Mutating a minibinder against an archaeal NYN domain protein

The target was a NYN domain-containing protein from Archaea, possibly just one domain of it: MRDSVGLIVNGPNVLLKKYNFNLESILNAVKNWGRIVIGKVILNHNAPQKLIETVINHGLEPVIVNGRVDVAFTVEAMKLIYNSKISVLALAVRDAHFLPVLIEAKKAGKEVVIVGPRVLSEVLQNAADKVIILSP

The starting design was a 69-residue minibinder: MKKSIEELLEELLSKNPEEALEEGAEIMKEALKKGDTDAIVKFFSKMPDEFFDEFLLELVKAFREVKKK

Computed backbone of the complex, before any changes:
């Protein structure tokens, strides 16, 4: 049986042009871990319309936040941690803020995969079960 | 809830950070029971950066307490 993957992408963390990152690269990396059954991309209200359309075109849900994106990312990730249909939690992130999320996911028995740029926090890398560093 | 999130934040952060964490945790648990994610985002909107990590941890704990059934 193929694993069911829940994917949450922190847009400001990983979809910045200066990191030469794109949504397709994240999806290709994550698909090796199972079927993405829930996929969400957290964006602030300033996100370019073209980016929002790209998220939709890849079959993911854009979650537009008027406020601190990291909070919404945490809420959505925690929802997946306690979703019994998800066996793999895939997080596209950079910042160490999210260490408690990774720790809780492991306590809940989820396999934790993080995907991030080369500057991905070493603290997160040490806590995850699998780390995928994407570069052009 | 009897107090606005803004009133709670101002009152507790200036007086007693440990009590602020306790009260914030209760507010977040009540919001989670109602499925009110916007209330949680609003709670963090006034949060000084120095307390952000501590309250994010409390959010994780609140989730565990509410969803651990």
């Amino acid at each position: 049986m193929r694993d069911s993957v829940g994917l949450i992408v922190n847009g400001p963390n990983v979809l910045l042009k200066k990191y030469n990152f794109n949504l397709e690269s994240i999806l290709n990396a994550v698909k090796n871990w199972g079927r993405i059954v829930i996929g969400k991309v957290i964006l602030n209200h300033n996100a370019p319309q073209k980016l929002i359309e790209t998220v939709i075109n890849h079959g993911l849900e854009p979650v537009i936040v008027n406020g601190r994106v990291d909070v919404a990312f945490t809420v959505e990730a925690m929802k997946l941690i306690y979703n019994s249909k998800i066996s793999v939690l895939a997080l596209a992130v950079r910042d160490a803020h999210f260490l408690p999320v990774l720790i809780e996911a492991k306590k809940a028995g989820k396999e934790v995969v993080i995907v991030g740029p080369r500057v991905l926090s070493e603290v997160l890398q040490n806590a995850a079960d699998k780390v995928i560093i994407l570069s052009p | 809830m009897k107090k606005s999130i803004e009133e709670l934040l101002e009152e507790l952060l200036s007086k007693n950070p440990e009590e602020a964490l306790e009260e914030g945790a209760e507010i977040m648990k009540e919001a989670l029971k109602k499925g009110d994610t916007d209330a949680i985002v609003k709670f963090f909107s006034k949060m000084p950066d120095e307390f952000f990590d501590e309250f994010l941890l409390e959010l994780v704990k609140a989730f565990r307490e509410v969803k651990k059934k």

Every structure and binding outcome here was predicted by computer, and nothing was measured.

After the first step, D49I/D53R/K67S in the binder's fourth helix, predicted affinity was lower. Isoleucine could not keep D49's salt bridge to target R68, and R53 lost the hydrogen bond to target H97. S67 still lay against target Y82, so the lost polar contacts seem the likelier cause. The starting sequence remained the working design.

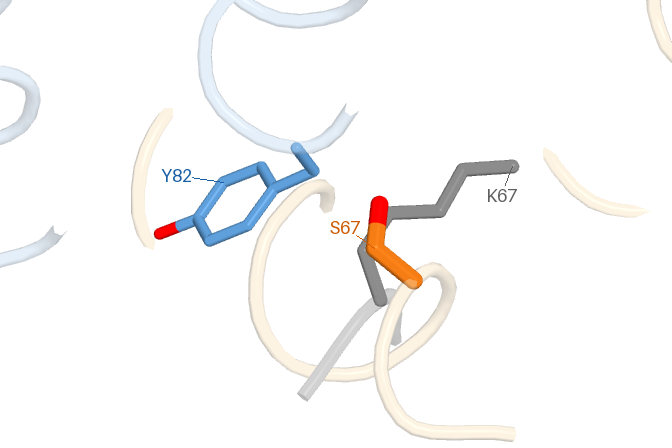
K67S beside target Y82, with the old side chain gray, the new one orange and the target blue. Throughout, dashed lines are the polar contacts of just the one model drawn; the description keeps to bonds found in a majority of the models.

V41L/F52R/D53T/L59F left the design a far weaker predicted binder, with no reliable placement on the target, and was dropped. Binder F52 had rested on target R68, D70, V71 and H97, and binder L59 on target T74. Charge, bulk and hydrogen bonding changed together, so no single mutation can be blamed.

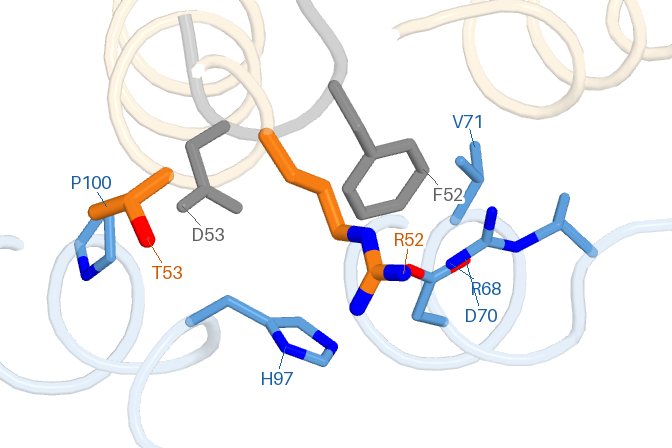
F52R and D53T with target R68, D70, V71 and H97.

Against the target, I40L/L57A/L59T/R64D made for a much worse predicted binder than the working design. Its position was unresolved, but aspartate would put a negative charge beside target E104, formerly the salt-bridge partner of binder R64. Shrinking the two leucines probably also thinned the packing on target P100 and T74.

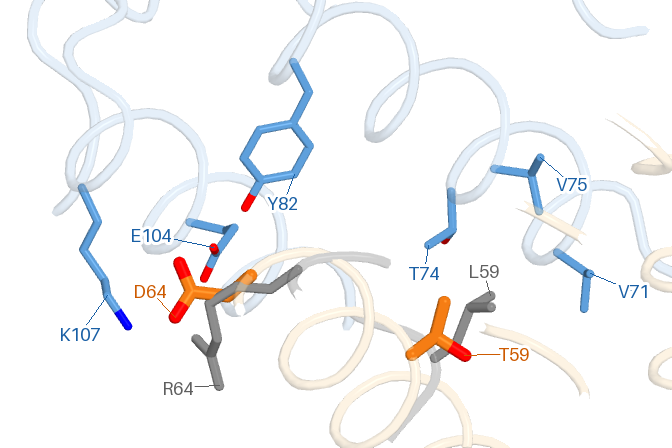
R64D and L59T with target T74, E104 and K107.

Predicted binding under T37V/D49Q/L59V was severely impaired, and the working design stayed. No convincing complex emerged. Neutral glutamine would give up the charge pairing with target R68, while the binder's shorter V59 might not reach target T74.

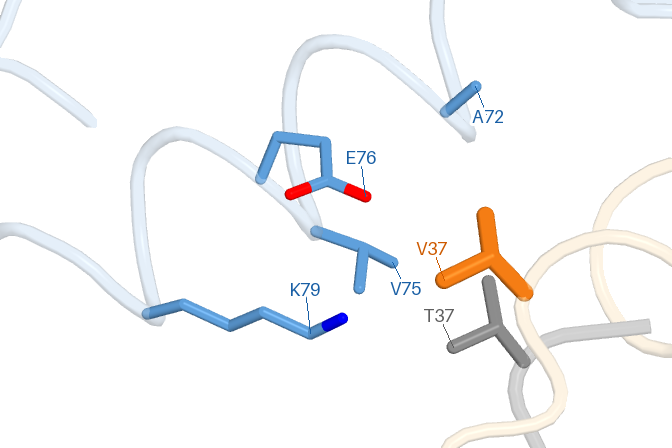
T37V near target A72, V75 and K79.

The next change was V41S/L56S, and the computed outcome was a decline in binding, with the docking uncertain. Binder V41 had only grazed the target, whereas L56 had leaned on target T74 and H97. Trading that leucine for a small polar serine plausibly cost more. Neither mutation was kept.

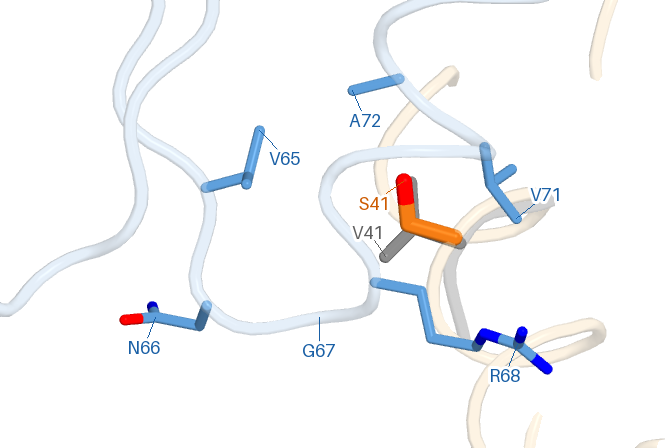
V41S near target V65, G67 and V71.

After L59F/V60N, modelled affinity was far below the working design's, and the binder had no dependable position. Its V60 had nestled among target M78, P100 and E104. Burying asparagine's amide against methionine and proline is usually costly, and a ring at binder position 59 may have crowded target T74.

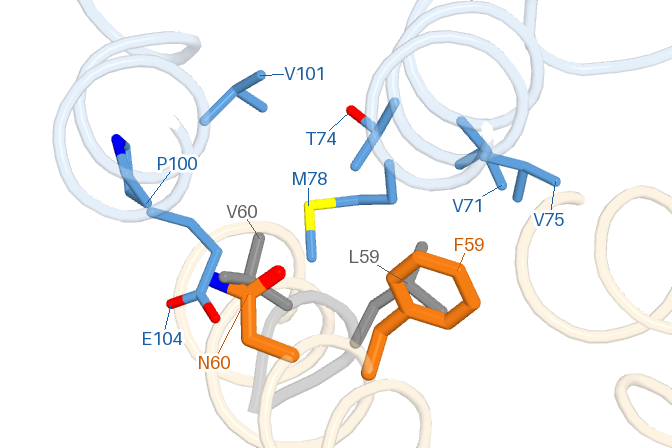
V60N and L59F with target T74, M78 and P100.

I40F/V60S left the design a much weaker binder in the prediction and was discarded. The bound arrangement was unclear, but serine would again remove hydrophobic surface from target M78 and P100. Phenylalanine also added bulk to the binder's third helix, where I40 had just brushed target V71 and V75.

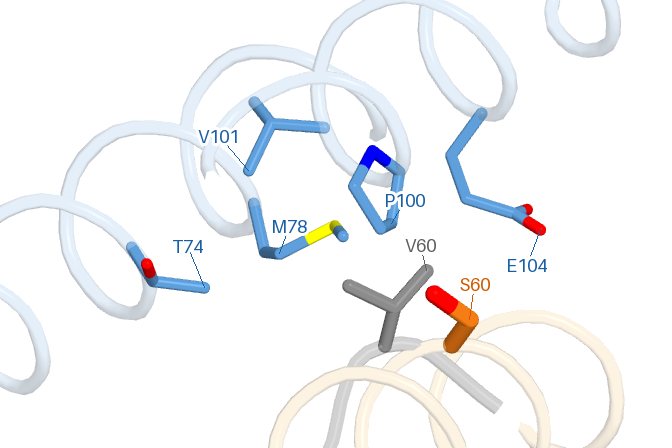
V60S among target M78, P100 and E104.

D49E/D53E/L56W/F63W made for a worse predicted binder, without a trustworthy complex, and was set aside. Both acids kept their charge. The tryptophans may have been too large for the spaces that binder L56 and F63 had filled, the latter against target V75, M78 and K79.

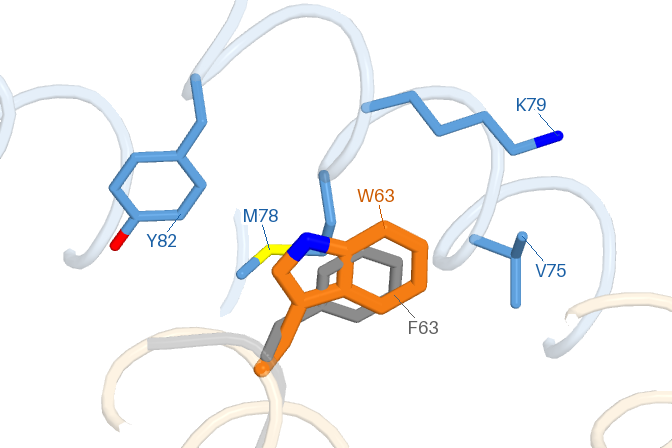
F63W with target V75, M78, K79 and Y82.

Under I40S/F44A/D53M/L59W, computed binding was impaired and the working design stood. Alanine removed the ring that had touched target V71, methionine replaced the hydrogen-bond partner of target H97, and tryptophan enlarged the side chain facing target T74. With the binder's placement in doubt, these effects could not be separated.

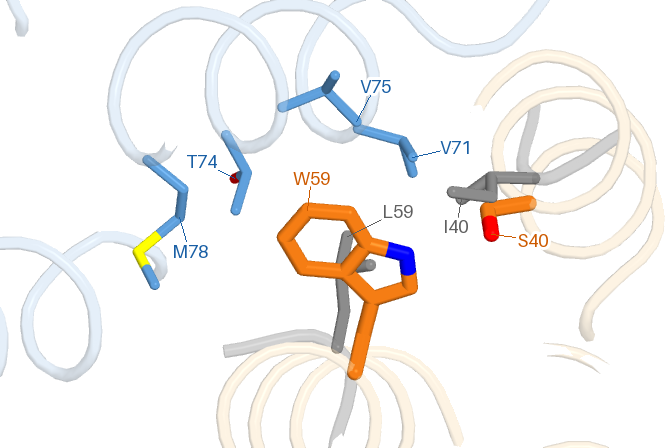
L59W and I40S with target V71, T74 and V75.

The binder next received V41I/L59A/V60L, and predicted binding fell steeply, leaving no clear docking. All the new side chains were nonpolar, which suggests that shape mattered too: alanine could leave a gap at target T74, and leucine could overfill the space by target M78 and P100. The set was rejected.

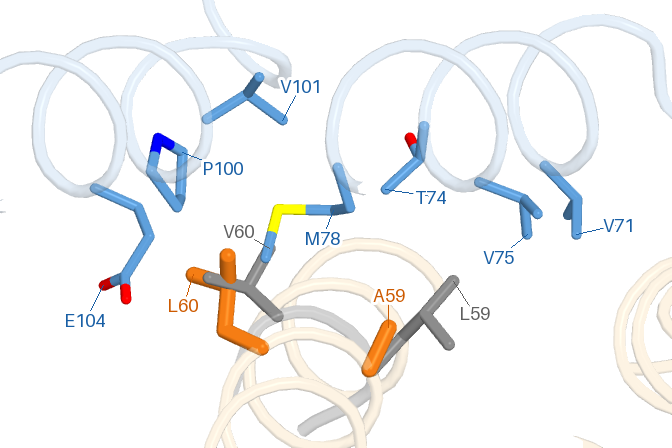
V60L and L59A with target T74, M78 and P100.

After D49H/F52W, expected affinity was lower than the working design's. Both original residues had contacted target R68. Histidine, mostly neutral, would be a poor salt-bridge partner, and tryptophan would need more room, though the model was too uncertain to confirm either idea.

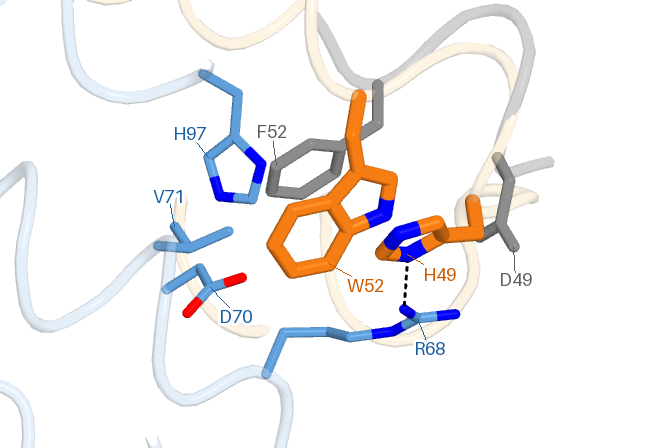
F52W and D49H with target R68, D70 and H97.

G35D/I40L left the design a stronger predicted binder. Glycine 35, in a binder loop, had made no lasting contact, but aspartate formed a salt bridge with target K79. Binder L40 only skimmed target V71 and V75, as isoleucine had. Nearby, binder T37 shifted from target V75 to A72, and binder V41 settled onto target V65 and G67. The new charge pair is an appealing explanation, though it was not tested alone. Both mutations entered the working design.

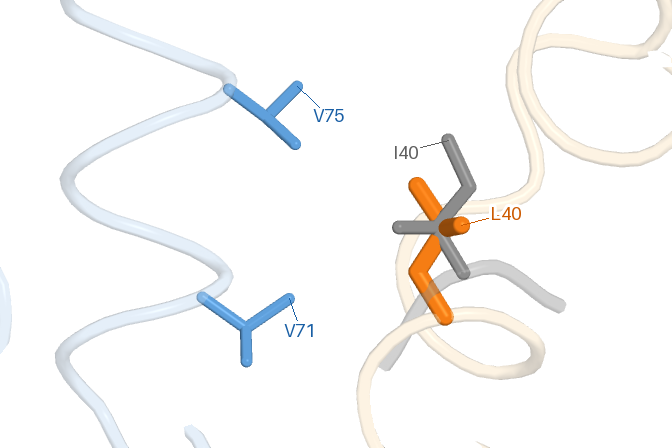
I40L beside target V71 and V75.

Against the target, L59M/F63L/R64Y made for a far worse modelled binder than the new working design. Binder M59 spread across target V71, T74 and V75, but the smaller L63 lost touch with target K79 and Y82, and tyrosine gave up the salt bridge to target E104. Those losses probably outweighed the gains, and nothing was carried forward.

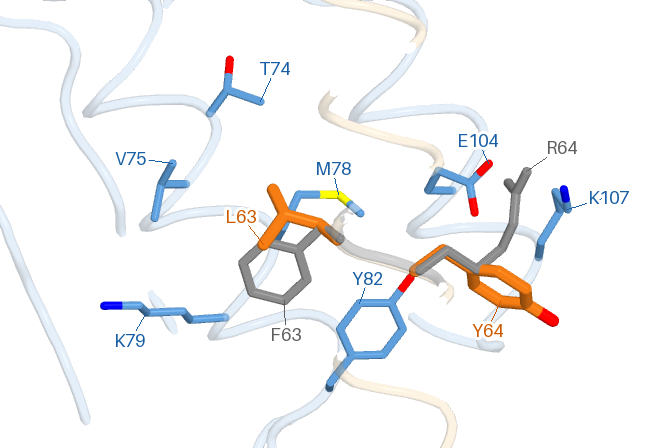
F63L and R64Y with target M78, K79, Y82 and E104.

Predicted binding under F44H/D49E/F52K/F63Y was improved. Binder H44 touched target D70 as well as V71, and the longer E49 kept the salt bridge to target R68. Binder Y63 held a ring against target M78, K79 and Y82 while leaving V75. Binder K52 looked unfavorable, surrendering phenylalanine's packing and bringing a positive charge near target R68. However, binder F55 and L56 now reached target V71, perhaps compensating. The whole set joined the working design, with individual contributions unknown.

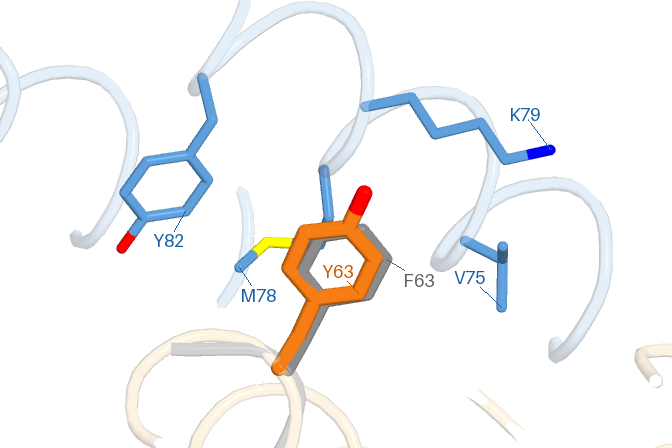
F63Y with target V75, M78, K79 and Y82.

The following step introduced D53E/L59E/Y63K, and the result was a sharp decline in predicted binding, with no credible bound structure. Charged side chains replaced a leucine on target T74 and a ring on target M78, K79 and Y82. Burying those charges was probably expensive, and the working design was unchanged.

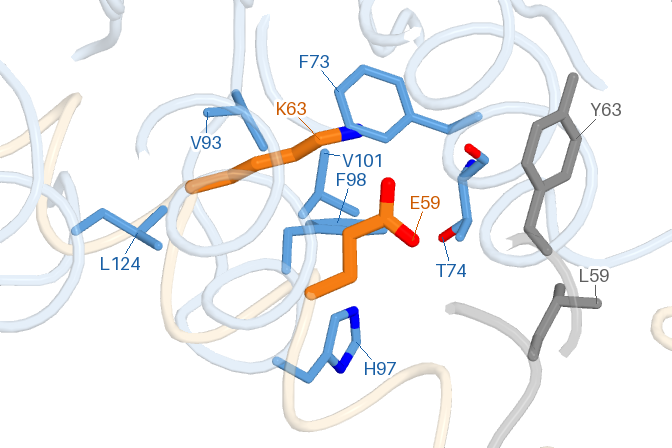
L59E and Y63K laid onto the earlier design's pose, with target F73, T74, H97 and F98.

After K52R/F55D/L57I/Y63R, computed affinity was much lower, and the set was dropped. The binder could not be placed reliably. Its F55 had covered target V71, a poor partner for aspartate, and arginine removed the aromatic ring from target M78 and Y82. These seem likelier causes than the milder swaps at binder positions 52 and 57.

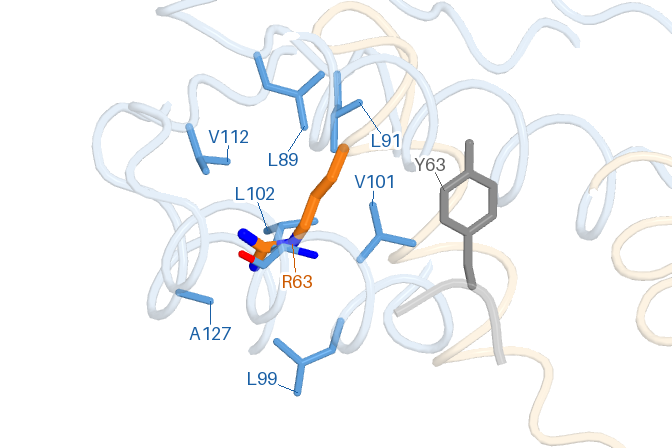
Y63R laid onto the earlier design's pose, with target L99, V101 and L102.

D35G/H44F/Y63F/K67I left a weaker predicted binder than the working design and was not kept. Binder F63 and I67 retained their predecessors' contacts, and F44 added target R68. But glycine erased the salt bridge to target K79, and binder F55 and L56 slipped off target V71, supporting the idea that those interactions helped.

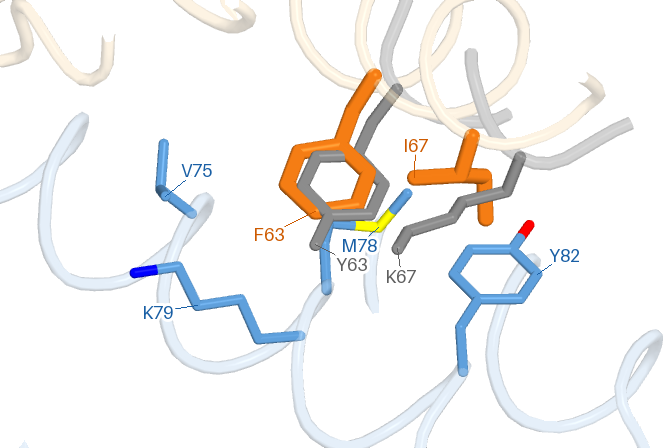
Y63F and K67I with target M78, K79 and Y82.

Against the target, I27F/V41I/K42E made for a better predicted binder and was adopted. Binder I41 lay on target V65 and V71, just as valine had. Binder positions 27 and 42, in the second and third helices, made no consistent target contact before or after, and binder D53 lost its hydrogen bond to target H97. The contacts do not explain this gain.

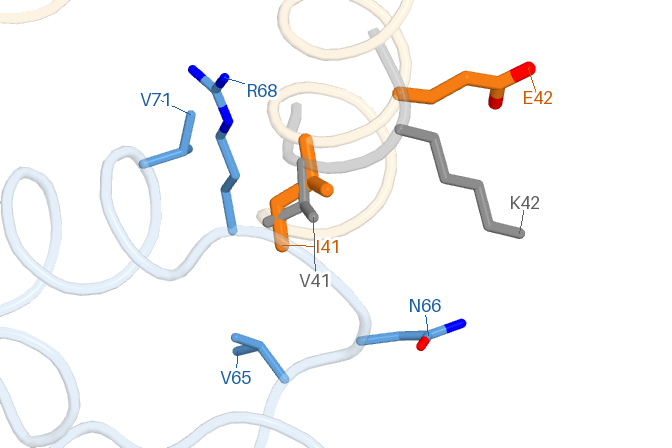
V41I and K42E with target V65, N66, R68 and V71.

The best design overall carried I27F/G35D/I40L/V41I/K42E/F44H/D49E/F52K/F63Y. It had a confidently modelled interface and was predicted to bind far better than the start.

Its sequence was: MKKSIEELLEELLSKNPEEALEEGAEFMKEALKKDDTDALIEFHSKMPEEFKDEFLLELVKAYREVKKK

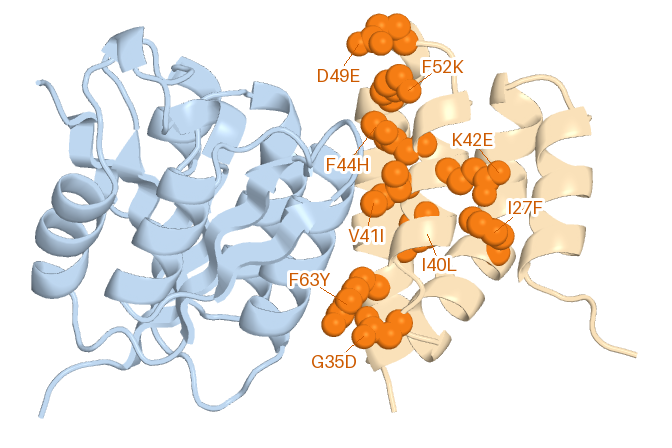
The final complex, with the target pale blue, the binder pale orange and side chains that differ from the start as orange spheres.

For this target, the predictions favored a closely fitted hydrophobic face on the binder's fourth helix: F55 and L56 on target V71, L57 on target P100, L59 on target T74, and V60 between target M78 and P100. Binder position 63 did best with tyrosine or phenylalanine against target M78, K79 and Y82, and the third helix added a branched nonpolar residue at 41, facing target V65 and V71. Around that center, the predictions favored complementary charges: acids at binder positions 35 and 49 for target K79 and R68, and binder R64 for target E104. Binder positions 44 and 52 could accept polar residues.

The predictions argued against breaking those salt bridges, putting charge at binder positions 55 or 63, and changing the size or polarity of binder L56, L59 or V60. Because mutations always came in groups, these preferences are inferred from patterns across steps.